# Shaping a nanobody against a bacterial STAS domain protein

The target is a bacterial STAS domain-containing protein, or one domain of it: MPKVEVRISGAPEKEKIQSKLAFSAIVKGDVIIQSRLESDATLNDHLVWLWGMLKNERRFLKTLQAEGARISCHCTTSKREIHLLPNAAEMIHLLGIELIIETKSSS

The starting nanobody is: QVQLQESGGGLVQAGGSLRLSCKASGIIVSSFLMTWYRQAPGKERELVALIEISGRASTVDSVKGRFTISRDNVQNTVYLEMNNLKPEDTAVYYCNADRRLSLPDYWGQGTQVTVSS

This is the structural model for those sequences.
Amino acid sequence: MPKVEVRISGAPEKEKIQSKLAFSAIVKGDVIIQSRLESDATLNDHLVWLWGMLKNERRFLKTLQAEGARISCHCTTSKREIHLLPNAAEMIHLLGIELIIETKSSS
Amino acid sequence: QVQLQESGGGLVQAGGSLRLSCKASGIIVSSFLMTWYRQAPGKERELVALIEISGRASTVDSVKGRFTISRDNVQNTVYLEMNNLKPEDTAVYYCNADRRLSLPDYWGQGTQVTVSS
């Protein structure tokens, strides 16, 4: 089960960002937007969901990046195969953010 | 010209059911990413459910097992079946259609759902 979130690091006015972006929280100095889907959602399901949450905020995200913020989509998974469908890849491209995939060691 | 018209809202007691409809004209719903959003007073608009062009559906975890999105291509309509309604489901529900991801999407005007205890 992947856990997928958008992280905004290095932005100066975090509370203002939190109030503008739905389902966001400040965690350890970053603004975090979690994809909250049913437990068997795939990475691609999460990316489509995050597109729905963020597509109307693209210029705002671009402004934050121009001001020095780092914005990335983080996926944490224990799966051995990671499938990224072309539609989901296009959504990440159009959001203009980096996709980072972290595989967990077995625990 | 594209129009999305939501209907099926109303007042219902907790534990009740409603089915929302989003009737489309000027587009074919099976060619769009169709989404239901909701907005409660004083809160940000939130994504509740979506159905992709492929027919794959997803819902937010807070409505797991209670809400189902579906699509009728003959009627050109998208539905949100809402069961076991709770007061926290009270909101205006909006239908959205998105096909050309680099272009603006389409919105309906919304339908009010009020769940009383």

The site combines helices and loops. Target V48, W49, W51, M91 and L94 offer hydrophobic surface, alongside acidic E38, D45 and E90 and basic K55 and R58. The nanobody's CDR1 and CDR2 loops meet the area around target V48, its framework lies against target W49 and G52, and its CDR3 reaches target K55 and E90.

All structures and binding changes here are computer predictions, with nothing measured in the lab. Each round mutates the running best and is compared with it.

## CDR3 and its partners in CDR1 and CDR2

What does D98M in CDR3 do? It is predicted to diminish binding sharply and is dropped. Binder D98 hydrogen-bonds to target W51 and forms a salt bridge with target K55. Methionine has no carboxylate to keep these links, which may explain why the variant has no reliable pose in this setting.

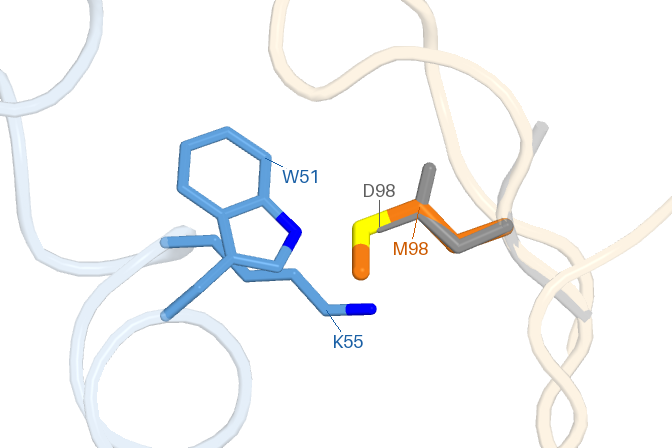
D98M is overlaid on the earlier pose near target W51 and K55, with the old side chain gray, the new one orange and target residues blue. Here and below, any dashes link polar atoms that lie close in one sampled model; the description keeps to bonds found in a majority of the models.

How do L50M and S58F in CDR2 fare with L101I and D105N in CDR3? They come out far behind in the prediction. Binder L50 and S58 originally touch target W49, binder L101 lies among target W51, E90, M91 and L94, and binder D105 pairs with target K55. The set reshapes packing and removes a charge, but the resulting pose is uncertain and no single mutation can be blamed.

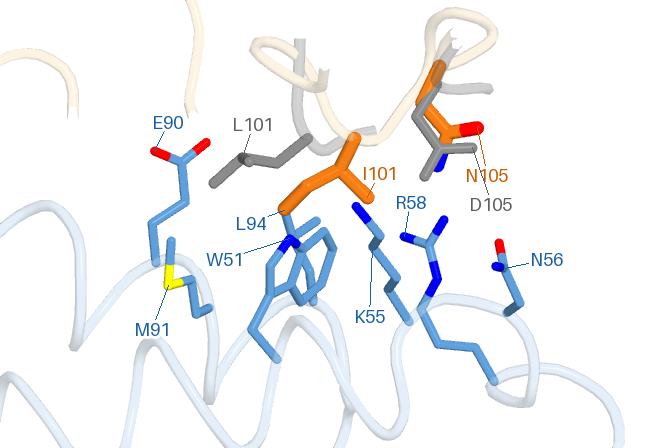
L101I and D105N are overlaid on the earlier pose near target W51, K55, E90 and M91.

What if D98M comes with L103E, also in CDR3? The pair is expected to hurt badly. Binder L103 has no lasting contact to lose, and the variant cannot be placed reliably. Losing the polar links of binder D98 may be explanation enough.

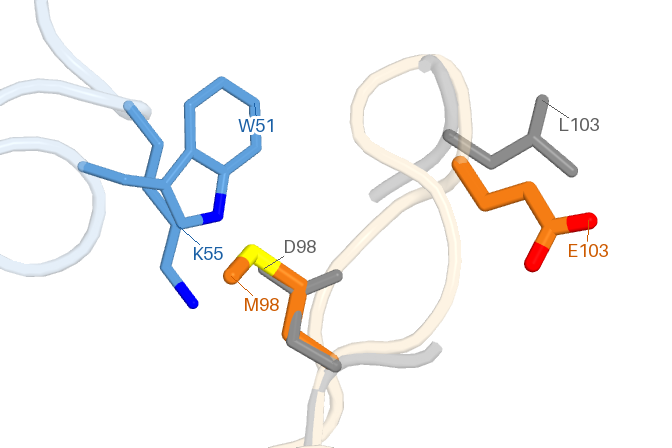
D98M and L103E are overlaid on the earlier pose beside target W51 and K55.

And L33F in CDR1 with D98L? Predicted affinity is much lower, so the starting design remains the running best. Phenylalanine adds bulk where binder L33 meets target V48, while leucine at 98 cannot pair with target K55. Either could contribute, and no clear pose emerges.

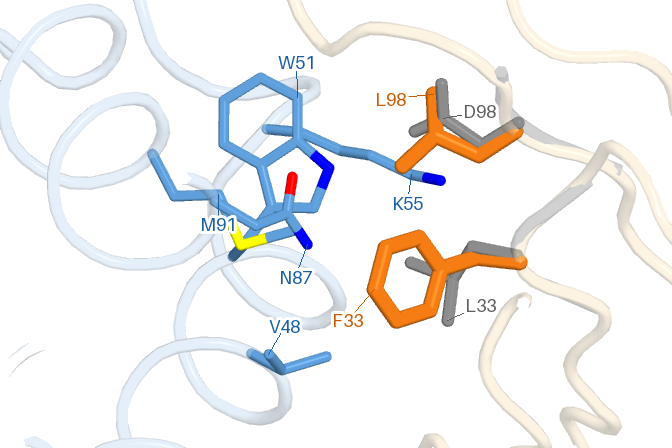
L33F and D98L are overlaid on the earlier pose near target V48, W51 and K55.

What happens when L50F in CDR2 joins D98M, R100I and L101R in CDR3? The combination is predicted to boost binding greatly and becomes the running best. Binder R100 had no stable partner, whereas I100 nestles against target N87, E90 and M91. Binder R101 trades leucine's hydrophobic contacts for a salt bridge with target E90. Binder F50 rests on target D45 and V48, where leucine met V48 and W49, and binder M98 leans on target K55 without the old polar links.

CDR3 thus swaps the order of a charged and a hydrophobic residue, plausibly giving each a more suitable neighbor. No mutation earns the credit alone, but one that is costly by itself, D98M, can evidently belong to a favorable set.

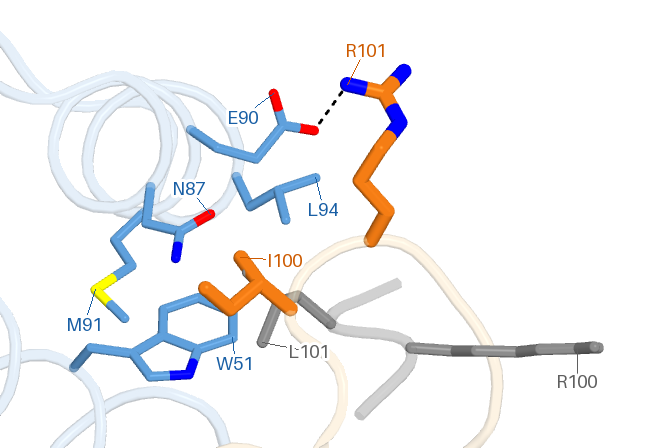
R100I and L101R appear with target W51, N87, E90, M91 and L94.

## CDR2 beside target D45

How does F50Y fare? The variant is expected to be a much weaker binder and has no dependable pose. Tyrosine adds only a hydroxyl to the ring lying on target D45 and V48, which suggests that the spot lacks room for it or penalizes burying a polar group.

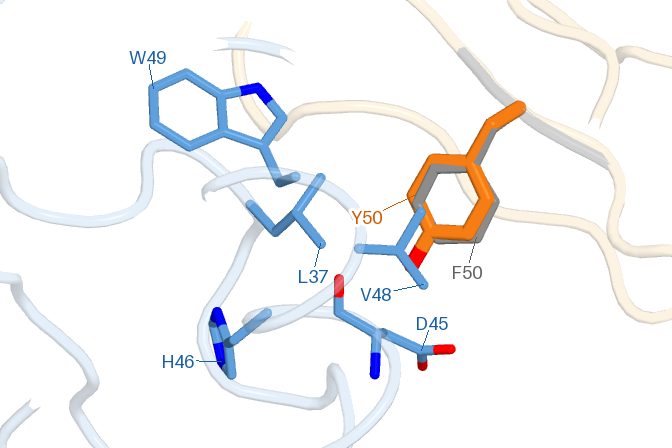
F50Y is overlaid on the earlier pose among target L37, D45, V48 and W49.

What about R56H? Predicted affinity is about the same, and the running best keeps arginine. Its salt bridge to target D45 gives way to a hydrogen bond and packing from histidine, so a polar partner may suffice without a full charge.

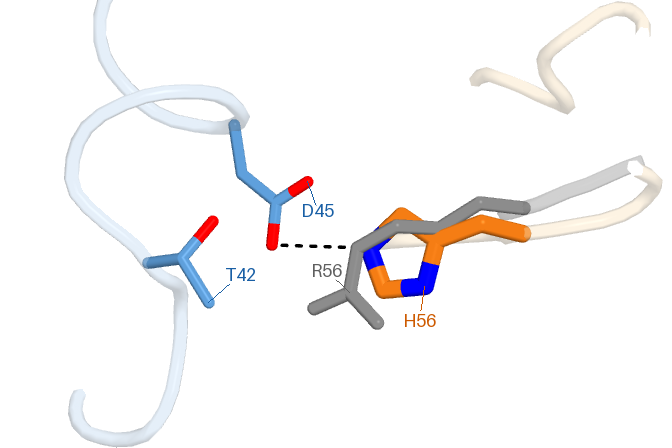
R56H appears beside target T42 and D45.

What does F50V do? It comes out far behind in the prediction, with no trustworthy placement. Valine is hydrophobic but short and branched near the backbone, so it probably cannot reach the surface that phenylalanine covers on target D45 and V48.

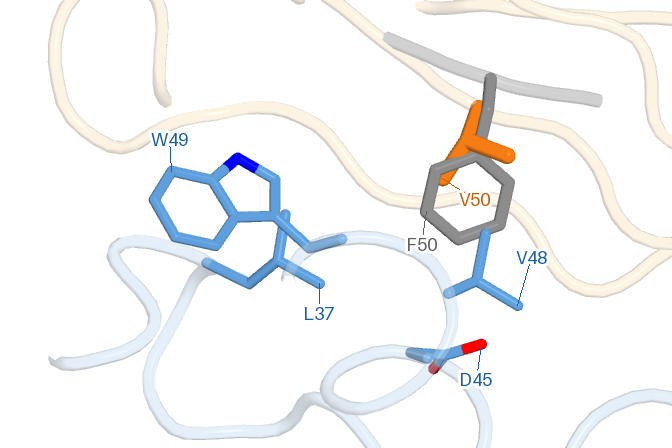
F50V appears with target L37, D45, V48 and W49.

## The loops across the target's helices

What follows from L33F, E52D, I100Y and D105E, spread over all three CDRs? They are expected to hurt severely. Larger rings replace the binder side chains touching target V48 and M91, while the acids near target D45 and K55 change length. Crowding is plausible, but the pose is unresolved and the effects cannot be separated.

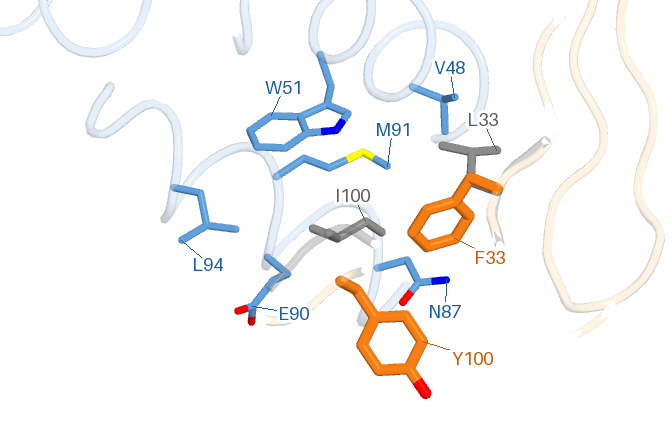
I100Y and L33F are overlaid on the earlier pose near target V48, N87, E90 and M91.

What does I100Y do alone? Predicted affinity is again far lower, so this mutation could account for the previous round. Binder I100 fits against target N87, E90 and M91, whereas the tyrosine variant finds no convincing pose. Its long, flat side chain may be too large here.

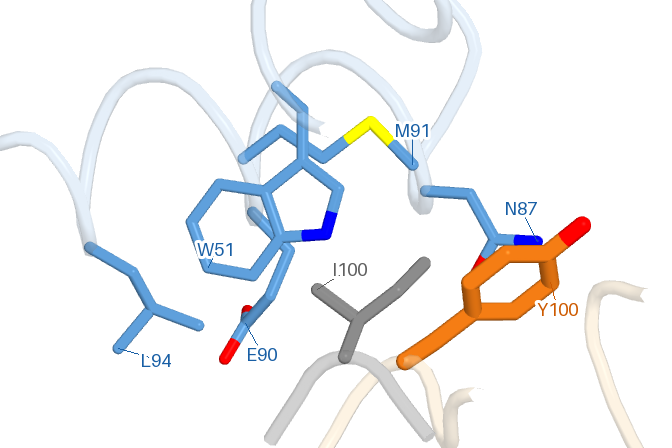
I100Y is overlaid on the earlier pose facing target N87, E90 and M91.

How do R56N and T59W in CDR2 fare with M98Y and I100T in CDR3? They are predicted to diminish binding greatly. The binder gives up its charge opposite target D45, gains bulk near target E38 and K55, and offers target M91 a smaller, more polar residue. Any of these may matter, and the new contacts cannot be read reliably.

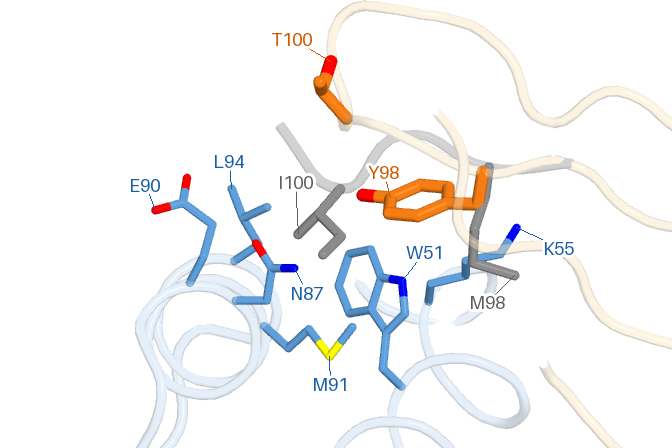
M98Y and I100T are overlaid on the earlier pose near target W51, K55 and M91.

What about E52D with R56Y in CDR2? This design is expected to be a far weaker binder, and its placement is uncertain. It retains an acid where binder E52 sits near target D45, yet removes the arginine paired with that aspartate. Unbalanced repulsion or tyrosine's bulk could be responsible.

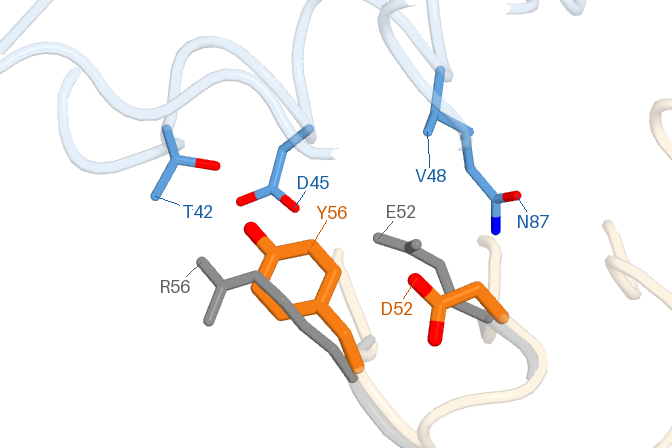
E52D and R56Y are overlaid on the earlier pose near target T42, D45 and V48.

## CDR3 between target K55 and E90

What happens with M98G? The prediction is essentially level, and methionine stays. Glycine loses the contact with target K55, while framework L47 gains one with target M53. The methionine side chain apparently contributes little in this version of the loop.

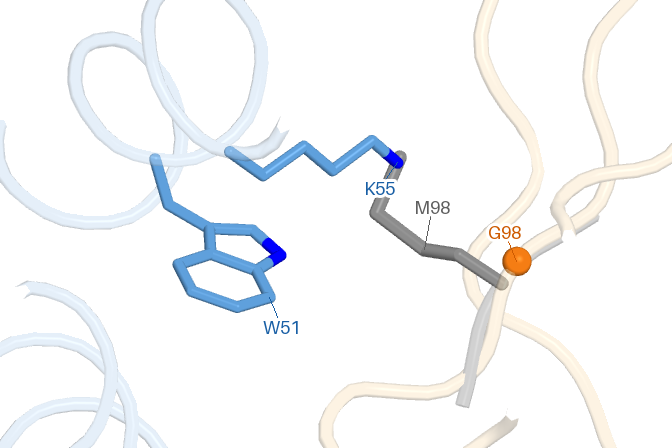
M98G appears beside target W51 and K55.

How do R101Q and D105S fare together? They come out far behind in the prediction, without a settled pose. Neutral side chains replace the salt-bridge partners of target E90 and K55. Charge pairing probably matters, though this round cannot say which pair matters more.

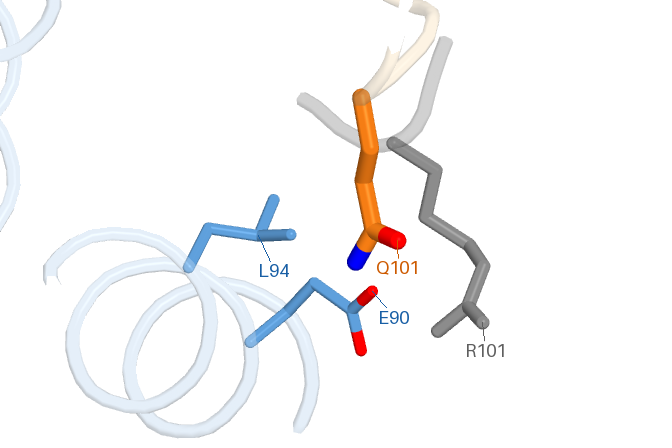
R101Q is overlaid on the earlier pose beside target E90 and L94.

## Around target V48 and the basic patch

What does L33I in CDR1 do? It is expected to help, and it joins the running best. Both isomers touch target V48, but binder S58 and T59 now hydrogen-bond to target D45 and E38 respectively, and binder M98 reaches target V48. The different branching may let the nanobody settle more favorably.

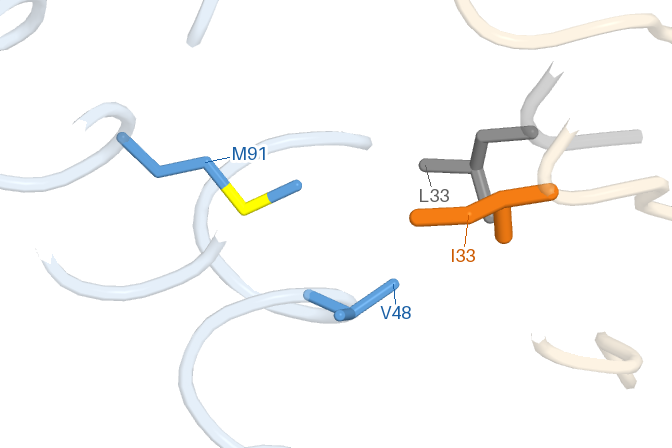
L33I appears with target V48 and M91.

What comes of S58A in CDR2 with L103E in CDR3? Predicted affinity is higher, and both are carried forward. Binder L103 only grazed target K55, whereas E103 forms a salt bridge with target R58. Binder A58 still touches target L37 but loses serine's hydrogen bond to target D45, and binder E52 no longer sits close to that acid. The new charge pair and reduced repulsion could both contribute, although neither mutation is tested alone.

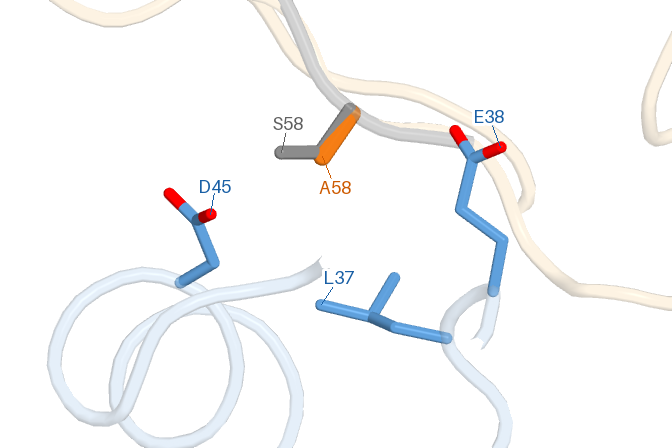
S58A appears with target L37, E38 and D45.

What about F50L with I53P in CDR2? Predicted affinity hardly moves, so neither is kept. Leucine preserves packing on target L37 and V48 but loses D45, and proline gives up only a faint contact with target N87. In this setting, leucine seems an adequate substitute for the ring.

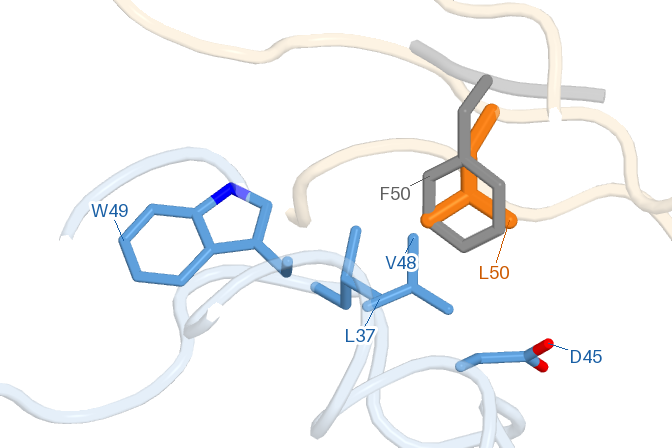
F50L appears among target L37, D45, V48 and W49.

What does D105L in CDR3 do? It is predicted to diminish binding sharply and is dropped. Leucine still touches target K55 but cannot form the salt bridge, and the backbone hydrogen bond from binder R99 to that lysine also disappears. New framework contacts with target R36 and S39 do not compensate, which points to the value of a negative charge at 105.

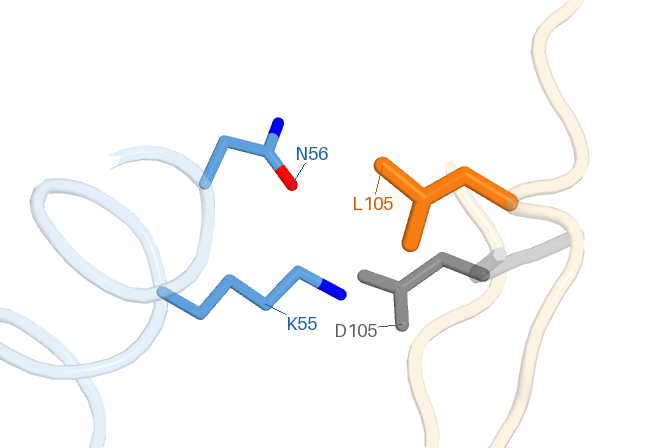
D105L appears beside target K55 and N56.

## The whole interface

The best design carries L33I, L50F, S58A, D98M, R100I, L101R and L103E. It has a confidently modelled interface and is expected to be a much stronger binder than the start.

Its sequence is: QVQLQESGGGLVQAGGSLRLSCKASGIIVSSFIMTWYRQAPGKERELVAFIEISGRAATVDSVKGRFTISRDNVQNTVYLEMNNLKPEDTAVYYCNAMRIRSEPDYWGQGTQVTVSS

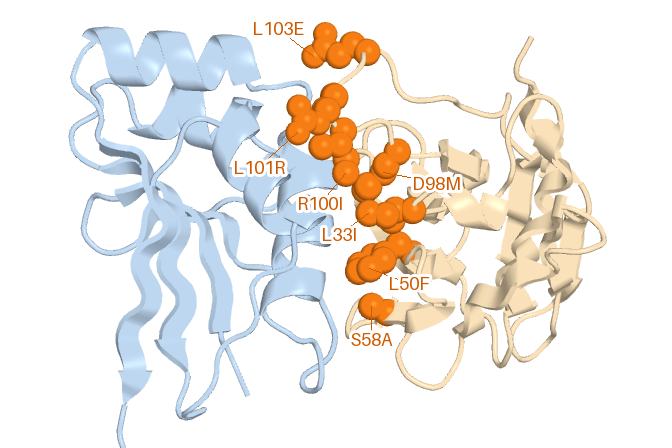
The final complex shows the target in pale blue and the binder in pale orange, with side chains that differ from the start as orange spheres.

The predictions favor well-fitted hydrophobic side chains flanked by complementary charges. Against target V48, they favor isoleucine at binder position 33 and phenylalanine or leucine at 50. Isoleucine at 100 suits the surface around target M91. The framework, never mutated here, adds contacts from binder Y37, L47 and V60 around target W49 and G52.

The favored charge pattern pairs binder D105 with target K55, binder R101 with target E90, and binder E103 with target R58, with the clearest evidence for D105. Binder position 56 can meet target D45 with arginine or histidine. Alanine serves at binder position 58, and 98 accepts methionine or glycine once the neighboring CDR3 residues have changed.

The predictions argue against tyrosine at 50 or 100, valine at 50, and removing the acid at 105. Hydrophobic character alone is not enough for this target: a side chain also needs the length and shape to fit its site.